The target is a recombinase family protein from Kribbella: MKLVHGDIMEIREKQKPYVAVYIRELPMMSASDFRRARDGLIRFGQSRGLKVDDIFEEKLESVPDAFTQMIAKLQAVKGNVLIIPGVHHLTGLGNHPMEVLAAFHSYGIEILIAGHVE

The starting binder is a nanobody: QVQLQESGGGLVQAGGSLRLSCAASGSTSGIGMMGWYRQAPGKQRELVAVILGSVTFYADSVKGRFTISRDNAKNTVYLQMDSLRPEDTAVYYCNAGQKPGGSGQYWGQGTQVTVSS

In silico complex, binder last:
């Protein structure tokens, strides 16, 4: 029986990461711009072999509702990957964005920055 | 294995203050993220505050009134609750999330906070 040596190790090695997207509605962004950016983040993940599990969309009038829901989920799961369009989406949340990135990294959250979306 | 023990709940008049404590014991070296959630009657459990390293996050409904802090030497997290309102009435739960390679997250049994008008 190879279950203990092979199957357990394969299960651990094959554990799918939880992949979240966080994207913030910006004042000058049209609805079509927002959808294009969101879809671009999904494609960005796919190009890296990642399937996006949850998308957290932050509306202007409800900040930081989506962010706090994301934090609750990230606290509950393991093997986390977080995809964001750019560091500026982490501003105005009470901490300097670079400190947020460092804290997430130290917790074991891999942060992927997709870059500018036109 | 990690065990979480909350204390500090109770009955307080609106406008008053309470300080909650959550002491972690057991295999605590892998705990990276700690926080407080609350559940009011008939509502879903919601995040109140989280601390991860030096970074803190708060629900909008408590921002400016509640302060989370952590004493790493004691493996204890605190929630200072000021300017309490009747809508803050809930069971408050401590939560701890482990870094990669750990067994996930842990919950305390909860402590009741009741704010009378």
């Amino acid at each position: 029986m190879k279950l203990v040596h092979g199957d357990i190790m394969e299960i651990r090695e094959k554990q799918k990461p939880y992949v979240a997207v966080y994207i913030r509605e910006l004042p000058m962004m049209s609805a079509s711009d927002f959808r294009r950016a969101r879809d671009g983040l999904i494609r960005f993940g796919q190009s890296r072999g990642l399937k996006v599990d949850d998308i957290f969309e932050e509306k202007l009038e409800s900040v930081p509702d989506a962010f706090t829901q994301m934090i609750a989920k990230l606290q509950a799961v393991k093997g986390n990957v977080l995809i964001i369009p750019g560091v500026h989406h982490l501003t105005g949340l009470g901490n300097h964005p670079m400190e947020v990135l460092a804290a997430f990294h130290s917790y074991g959250i891999e942060i992927l920055i997709a870059g500018h979306v036109e | 294995q990690v065990q979480l023990q909350e204390s500090g709940g109770g009955l307080v008049q609106a406008g008053g203050s309470l300080r909650l404590s959550c002491a972690a014991s057991g295999s605590t070296s892998g705990i990276g993220m700690m926080g407080w959630y609350r559940q009011a009657p008939g509502k879903q459990r919601e995040l109140v505050a989280v601390i991860l390293g030096s970074v803190t996050f708060y629900a909008d409904s408590v921002k400016g009134r509640f302060t989370i802090s952590r004493d790493n030497a004691k493996n204890t997290v605190y929630l200072q609750m000021d300017s309490l309102r009747p809508e803050d009435t809930a069971v408050y739960y401590c939560n701890a999330g482990q870094k990669p390679g750990g067994s996930g997250q842990y919950w305390g049994q909860g402590t009741q906070v009741t704010v009378s008008s």

The site is largely helical, with nonpolar target residues F67, I71, V100, A103, F104 and Y107 accompanied by polar Q75 and N95. Binder CDR2 covers much of the nonpolar surface, while CDR1, CDR3 and the framework meet around target Q75. Numbering runs sequentially along each chain and follows no antibody scheme. All structures and effects on binding are computed predictions, not measurements.

The first mutant combines V to D at position 50 with L to V at position 52, both in CDR2. The original valine rests on target I71, and the leucine on target A103, F104 and Y107. Predicted affinity decreases sharply, and no reliable complex is modelled. Either a carboxylate against nonpolar surface or the shorter side chain at 52 could be responsible.

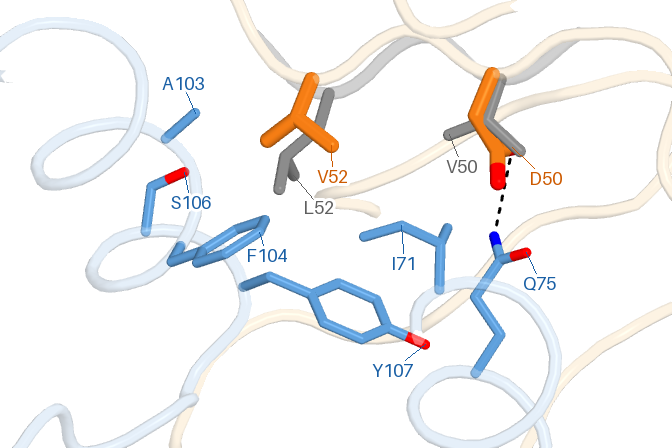
L to V at position 52 and V to D at position 50, with old side chains gray, new ones orange, and target residues, including I71, F104 and Y107, blue. Only one of the repeated predictions is pictured each time, with dashes for its possible hydrogen bonds; the text follows the consensus of the predictions, so the two can differ.

The starting design, still the current lead, next receives L to Y at position 52 and Q to V at position 105. The leucine sits against target A103, F104 and Y107, and the CDR3 glutamine against target A76. The pair is expected to reduce affinity greatly. The binder cannot be placed with confidence, perhaps because tyrosine crowds the helix, though the valine may contribute.

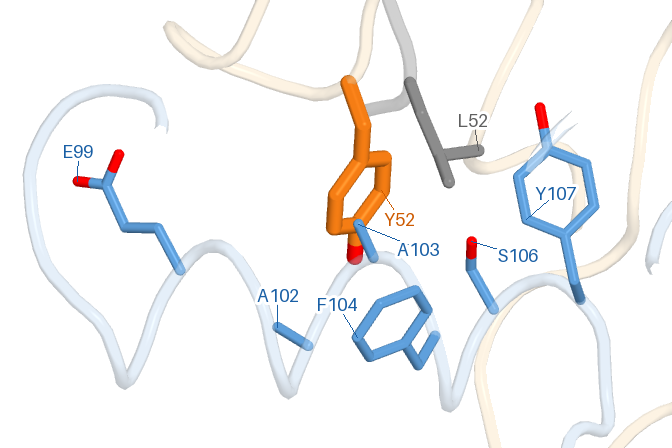
L to Y at position 52, near target A103, F104 and Y107.

L to T at position 52 alters the same contact, now alongside A to L at position 96, a CDR3 residue with no consistent target partner. A large decrease in predicted affinity follows, without a dependable pose. Threonine may be too small and polar for this patch, although no mutant changes position 52 alone.

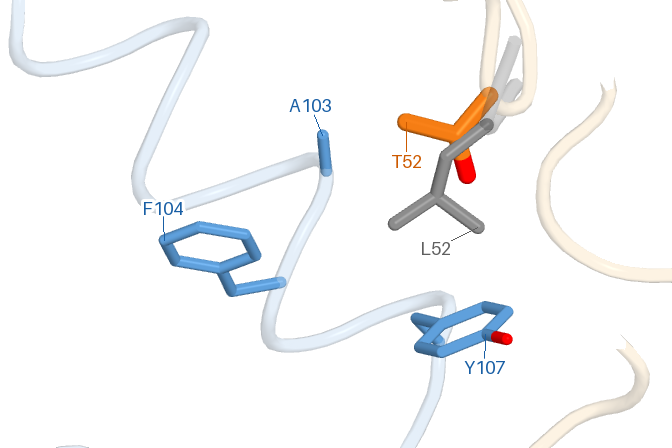
L to T at position 52, with target A103, F104 and Y107.

Y to P at position 58 in CDR2 is paired with G to F at position 102 in CDR3. The tyrosine only grazes target P64 and T68, and the glycine target K78. Predicted affinity falls steeply, and the binding mode becomes uncertain. Such faint contacts do not explain the loss, which may reflect a distorted binder backbone.

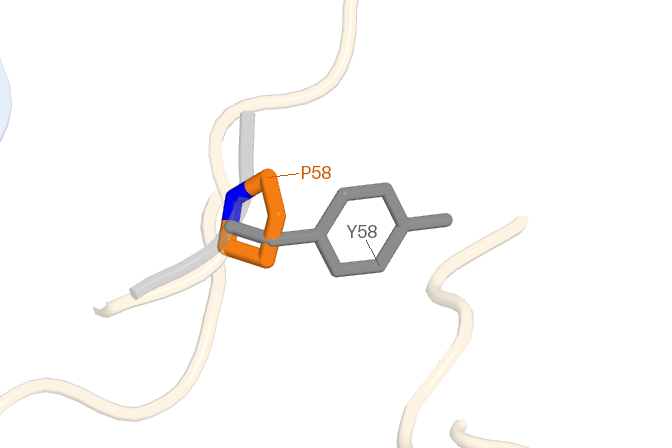
Y to P at position 58, with no target residue near enough to draw.

F to M at position 57 replaces a CDR2 ring that lies against target F67, I71, V100 and F104. This is expected to reduce affinity severely. No convincing complex emerges, suggesting that a flexible side chain is a poor fit here even when it is nonpolar.

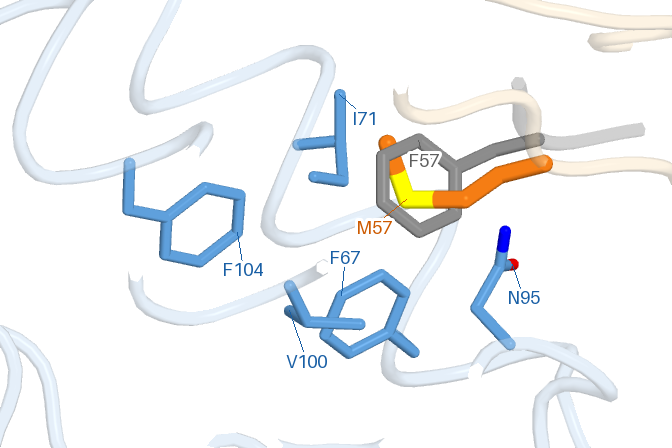
F to M at position 57, among target F67, I71, V100 and F104.

In CDR3, S to G at position 103 removes a side chain that only brushes target K78. Predicted affinity increases, and the mutant becomes the current lead. The glycine lightly touches target Q75 through K78, while binder D60 leaves target P64. Added backbone freedom may let the loop settle more comfortably.

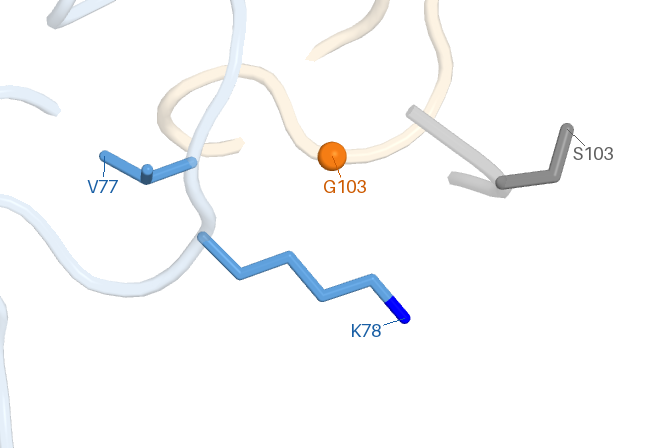
S to G at position 103 near target V77 and K78, with the old binder superimposed on the new pose.

Q to N at position 105 shortens an amide side chain that now rests on target Q75 and A76. The replacement is expected to enhance affinity and is carried forward. Asparagine lies against target Q75 and hydrogen bonds to its backbone, so the shorter reach probably positions the amide better. Binder Q98 gains a backbone hydrogen bond to target Y107, although binder Y37 loses its bond to target Q75.

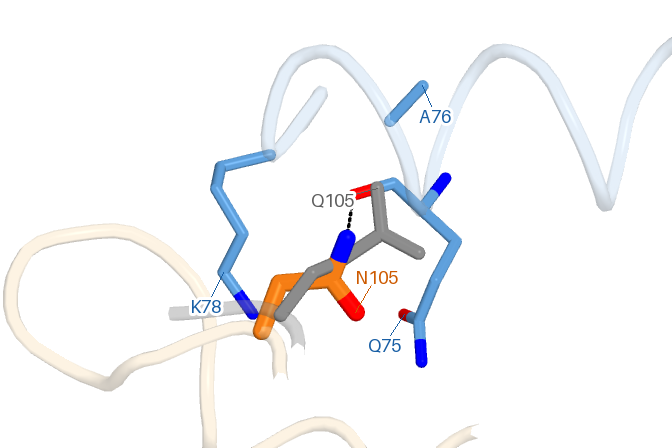
Q to N at position 105, beside target Q75, A76 and K78.

Q to P at position 98 changes a CDR3 residue whose backbone hydrogen bonds to target K78 and Y107. Predicted affinity drops sharply, with no trustworthy pose. Proline lacks an amide hydrogen and restricts backbone angles, either of which could disrupt those bonds.

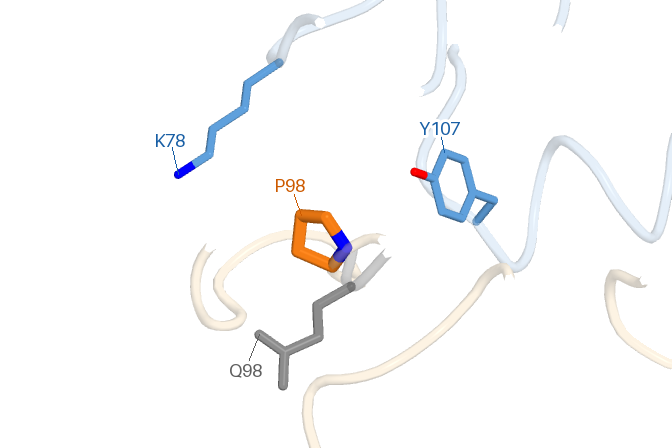
Q to P at position 98, with target K78 and Y107.

Further along CDR3, G to R at position 104 adds a long cationic side chain where the backbone bonds to target K78. Predicted affinity decreases. Arginine finds no steady partner, and binder Q98 and P100 lose target Y107, although binder G101 bonds to it instead. Loss of glycine's flexibility, or repulsion from the lysine, may rearrange the loop.

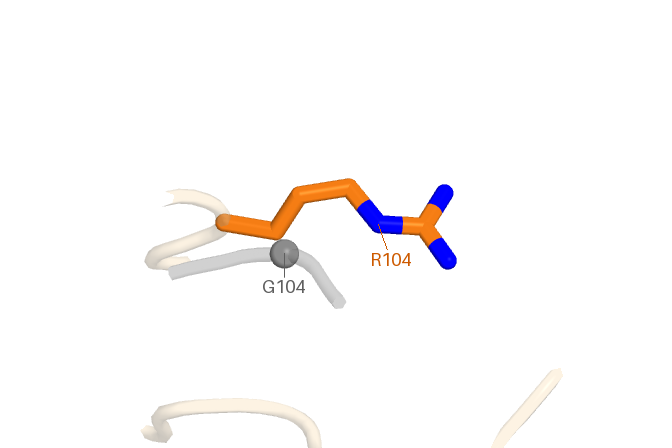
G to R at position 104, with no target residue within drawing range.

The next mutant carries T to V at position 56 and N to R at position 105. The CDR2 threonine bonds through its backbone to target N95, and the asparagine bonds to the backbone of target Q75. Together they are expected to reduce affinity greatly. Valine keeps its bond, whereas arginine merely rests on Q75, and binder Q98 and P100 lose target Y107. This points toward position 105, without isolating it.

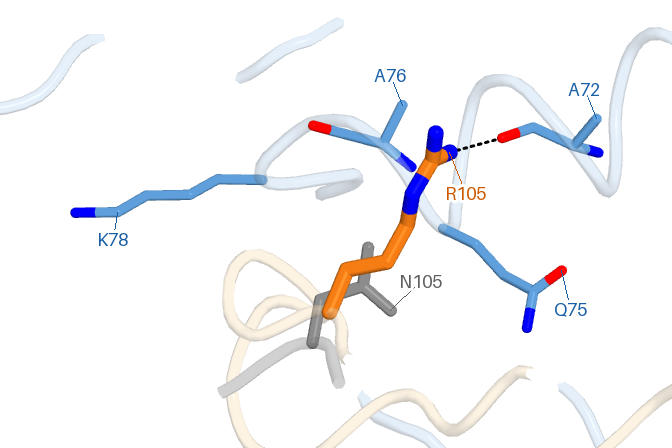
N to R at position 105, near target A72, Q75, A76 and K78.

F to I at position 57 comes with G to P at position 102. The ring now contacts target F67, I71, L93, V100 and F104, while the glycine has no stable partner. Predicted affinity increases, and both replacements enter the current lead. Isoleucine retains only target F67, and proline makes no steady contact. Binder V55 gains target V100, and framework D60 gains target S62 and a backbone hydrogen bond to target D65, while binder V50 leaves target I71. The binder may be seating itself differently, but this mutant cannot apportion the credit.

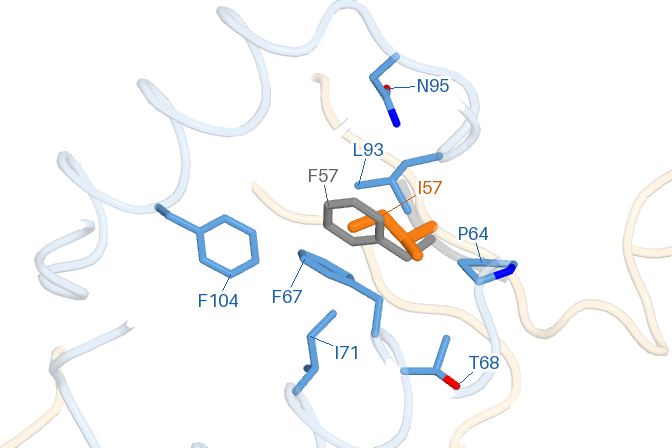
F to I at position 57, with target F67, I71, L93 and F104.

K to Y at position 99 exchanges a CDR3 lysine lying against target G108. The result is a large decrease in predicted affinity and an unresolved binding mode. A rigid ring may not follow this target loop as a flexible lysine can.

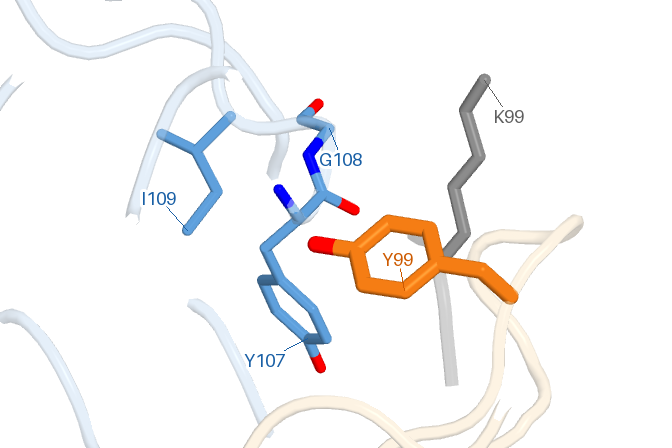
K to Y at position 99 near target Y107, G108 and I109, with the mutant superimposed on the earlier pose.

Back in CDR2, V to Y at position 55 enlarges a residue nestled among target N95, E99, V100 and A103. This is expected to reduce affinity sharply. No credible complex is found, plausibly because the ring exceeds the available space.

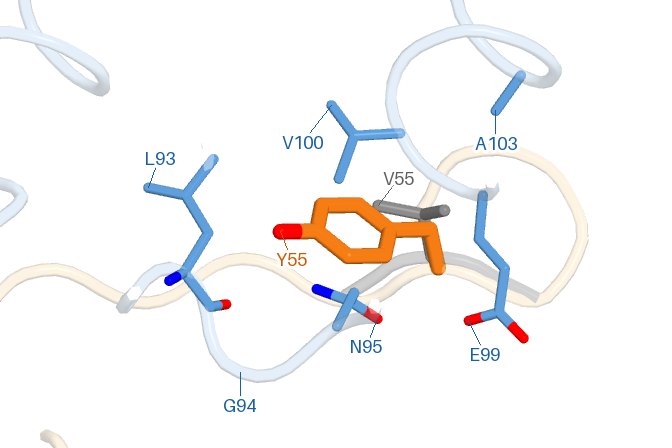
V to Y at position 55, overlaid on the earlier pose beside target N95, E99, V100 and A103.

V to S at position 55 puts a small polar group in that niche, while G to Y at position 97 replaces a CDR3 glycine that skims target Q75 and Y107. Predicted affinity falls far below that of the current lead, and the pose is unreliable. Lost nonpolar contact, added bulk or both could account for this.

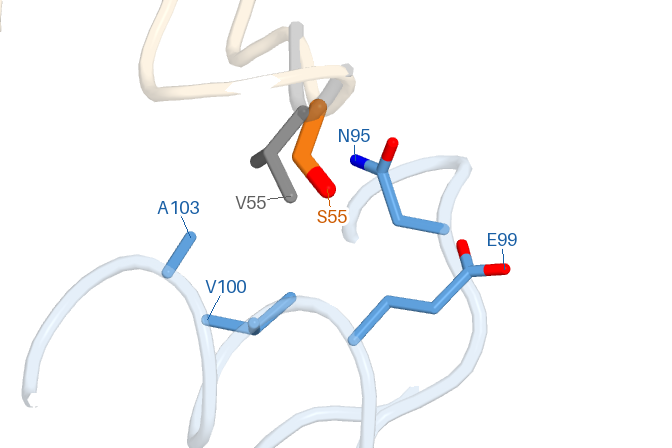
V to S at position 55, placed on the earlier pose with target N95, E99, V100 and A103.

V to T at position 55, made alone, presents those same target neighbours with a hydroxyl in place of a methyl. Predicted affinity decreases greatly. Threonine keeps target N95 and A103 but loses E99 and V100. Since its shape resembles valine's, the likely cost is polarity in a partly buried position.

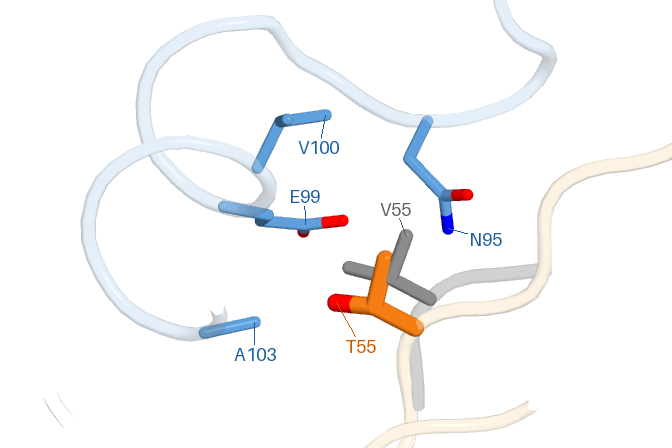
V to T at position 55, among target N95, E99, V100 and A103.

G to N at position 97 adds an amide where glycine lightly touches target Q75 and Y107. It is expected to reduce affinity. Asparagine settles against target Q75 and binder Y37 regains its bond there, but binder K99 loses target G108. A side chain here may displace the adjoining loop.

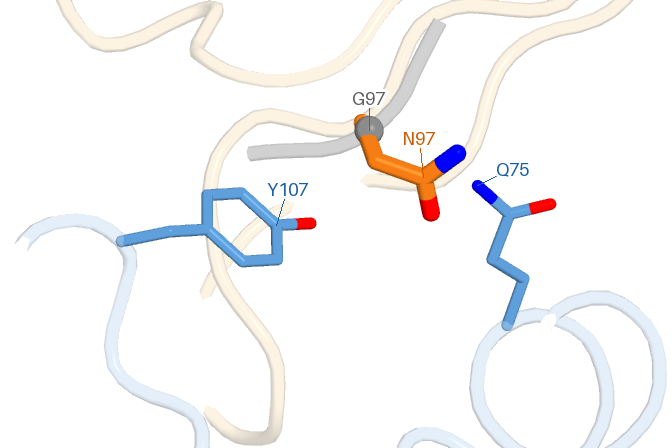
G to N at position 97, with target Q75 and Y107.

M to D at position 33 is combined with T to S at position 56. The CDR1 methionine lies against target Q75 and Y107, and the threonine backbone bonds to target N95. Predicted affinity drops steeply, leaving no dependable complex. Serine could keep a backbone bond, so the charged aspartate is the likelier, though unproven, cause.

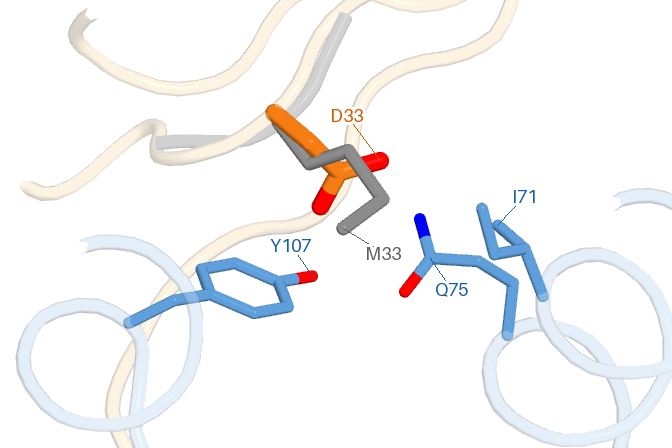
M to D at position 33, overlaid on the earlier pose near target I71, Q75 and Y107.

I to F at position 57 restores the original ring where isoleucine touches target F67, leaving binder P102 in place. The reversion is expected to reduce affinity greatly. Phenylalanine reaches target F67, V100 and F104, but binder V55 loses target V100, and binder D60 loses target S62 and D65. Isoleucine therefore matters in this background, probably through the contacts it permits elsewhere.

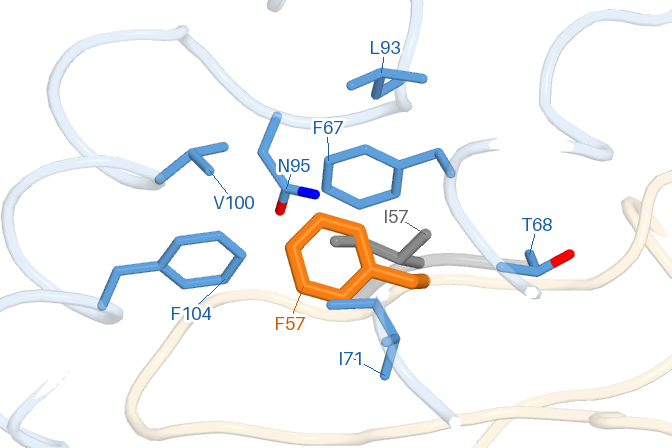
I to F at position 57, among target F67, I71, V100 and F104.

The best design carries F to I at position 57, G to P at position 102, S to G at position 103 and Q to N at position 105. Its interface is modelled with confidence, and its predicted affinity is far above that of the starting nanobody.

Its sequence is: QVQLQESGGGLVQAGGSLRLSCAASGSTSGIGMMGWYRQAPGKQRELVAVILGSVTIYADSVKGRFTISRDNAKNTVYLQMDSLRPEDTAVYYCNAGQKPGPGGNYWGQGTQVTVSS

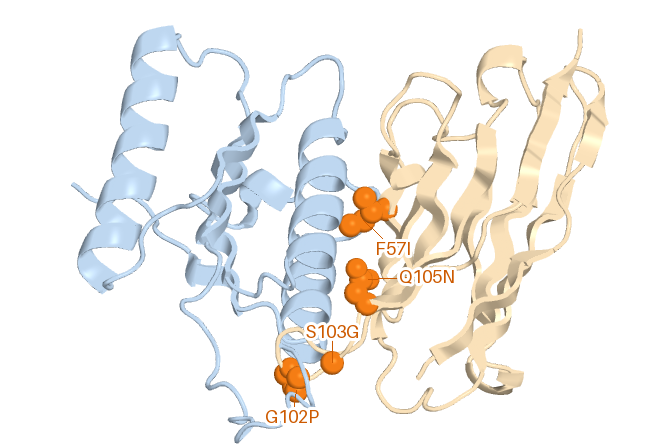
The whole final complex, with the target pale blue, the binder pale orange and side chains that differ from the start as orange spheres.

Against this target, the predictions favor closely sized nonpolar side chains in CDR2: valine at 55 against target V100 and A103, isoleucine at 57 against target F67, and probably leucine at 52 against target F104 and Y107. Binder M33 spans target Q75 and Y107, while framework Y37, L47 and D60 extend the interface. Binder N95 and N105 supply short amides that bond to target Q75, and the backbones of binder T56 and Q98 bond to target N95 and Y107, respectively.

In CDR3, the predictions favor glycine at 97, 103 and 104, with K99 and P100 lying on the target loop around G108. They disfavor polarity or bulk at 55, methionine or phenylalanine at 57, proline at 98 and tyrosine at 99. Aspartate at 33 or 50 and arginine at 105 also appear unfavorable, though each occurs only with a second replacement. At positions 57 and 97, the favored residue touches less of the target than an alternative does, so a side chain is best judged by its effect on the whole interface.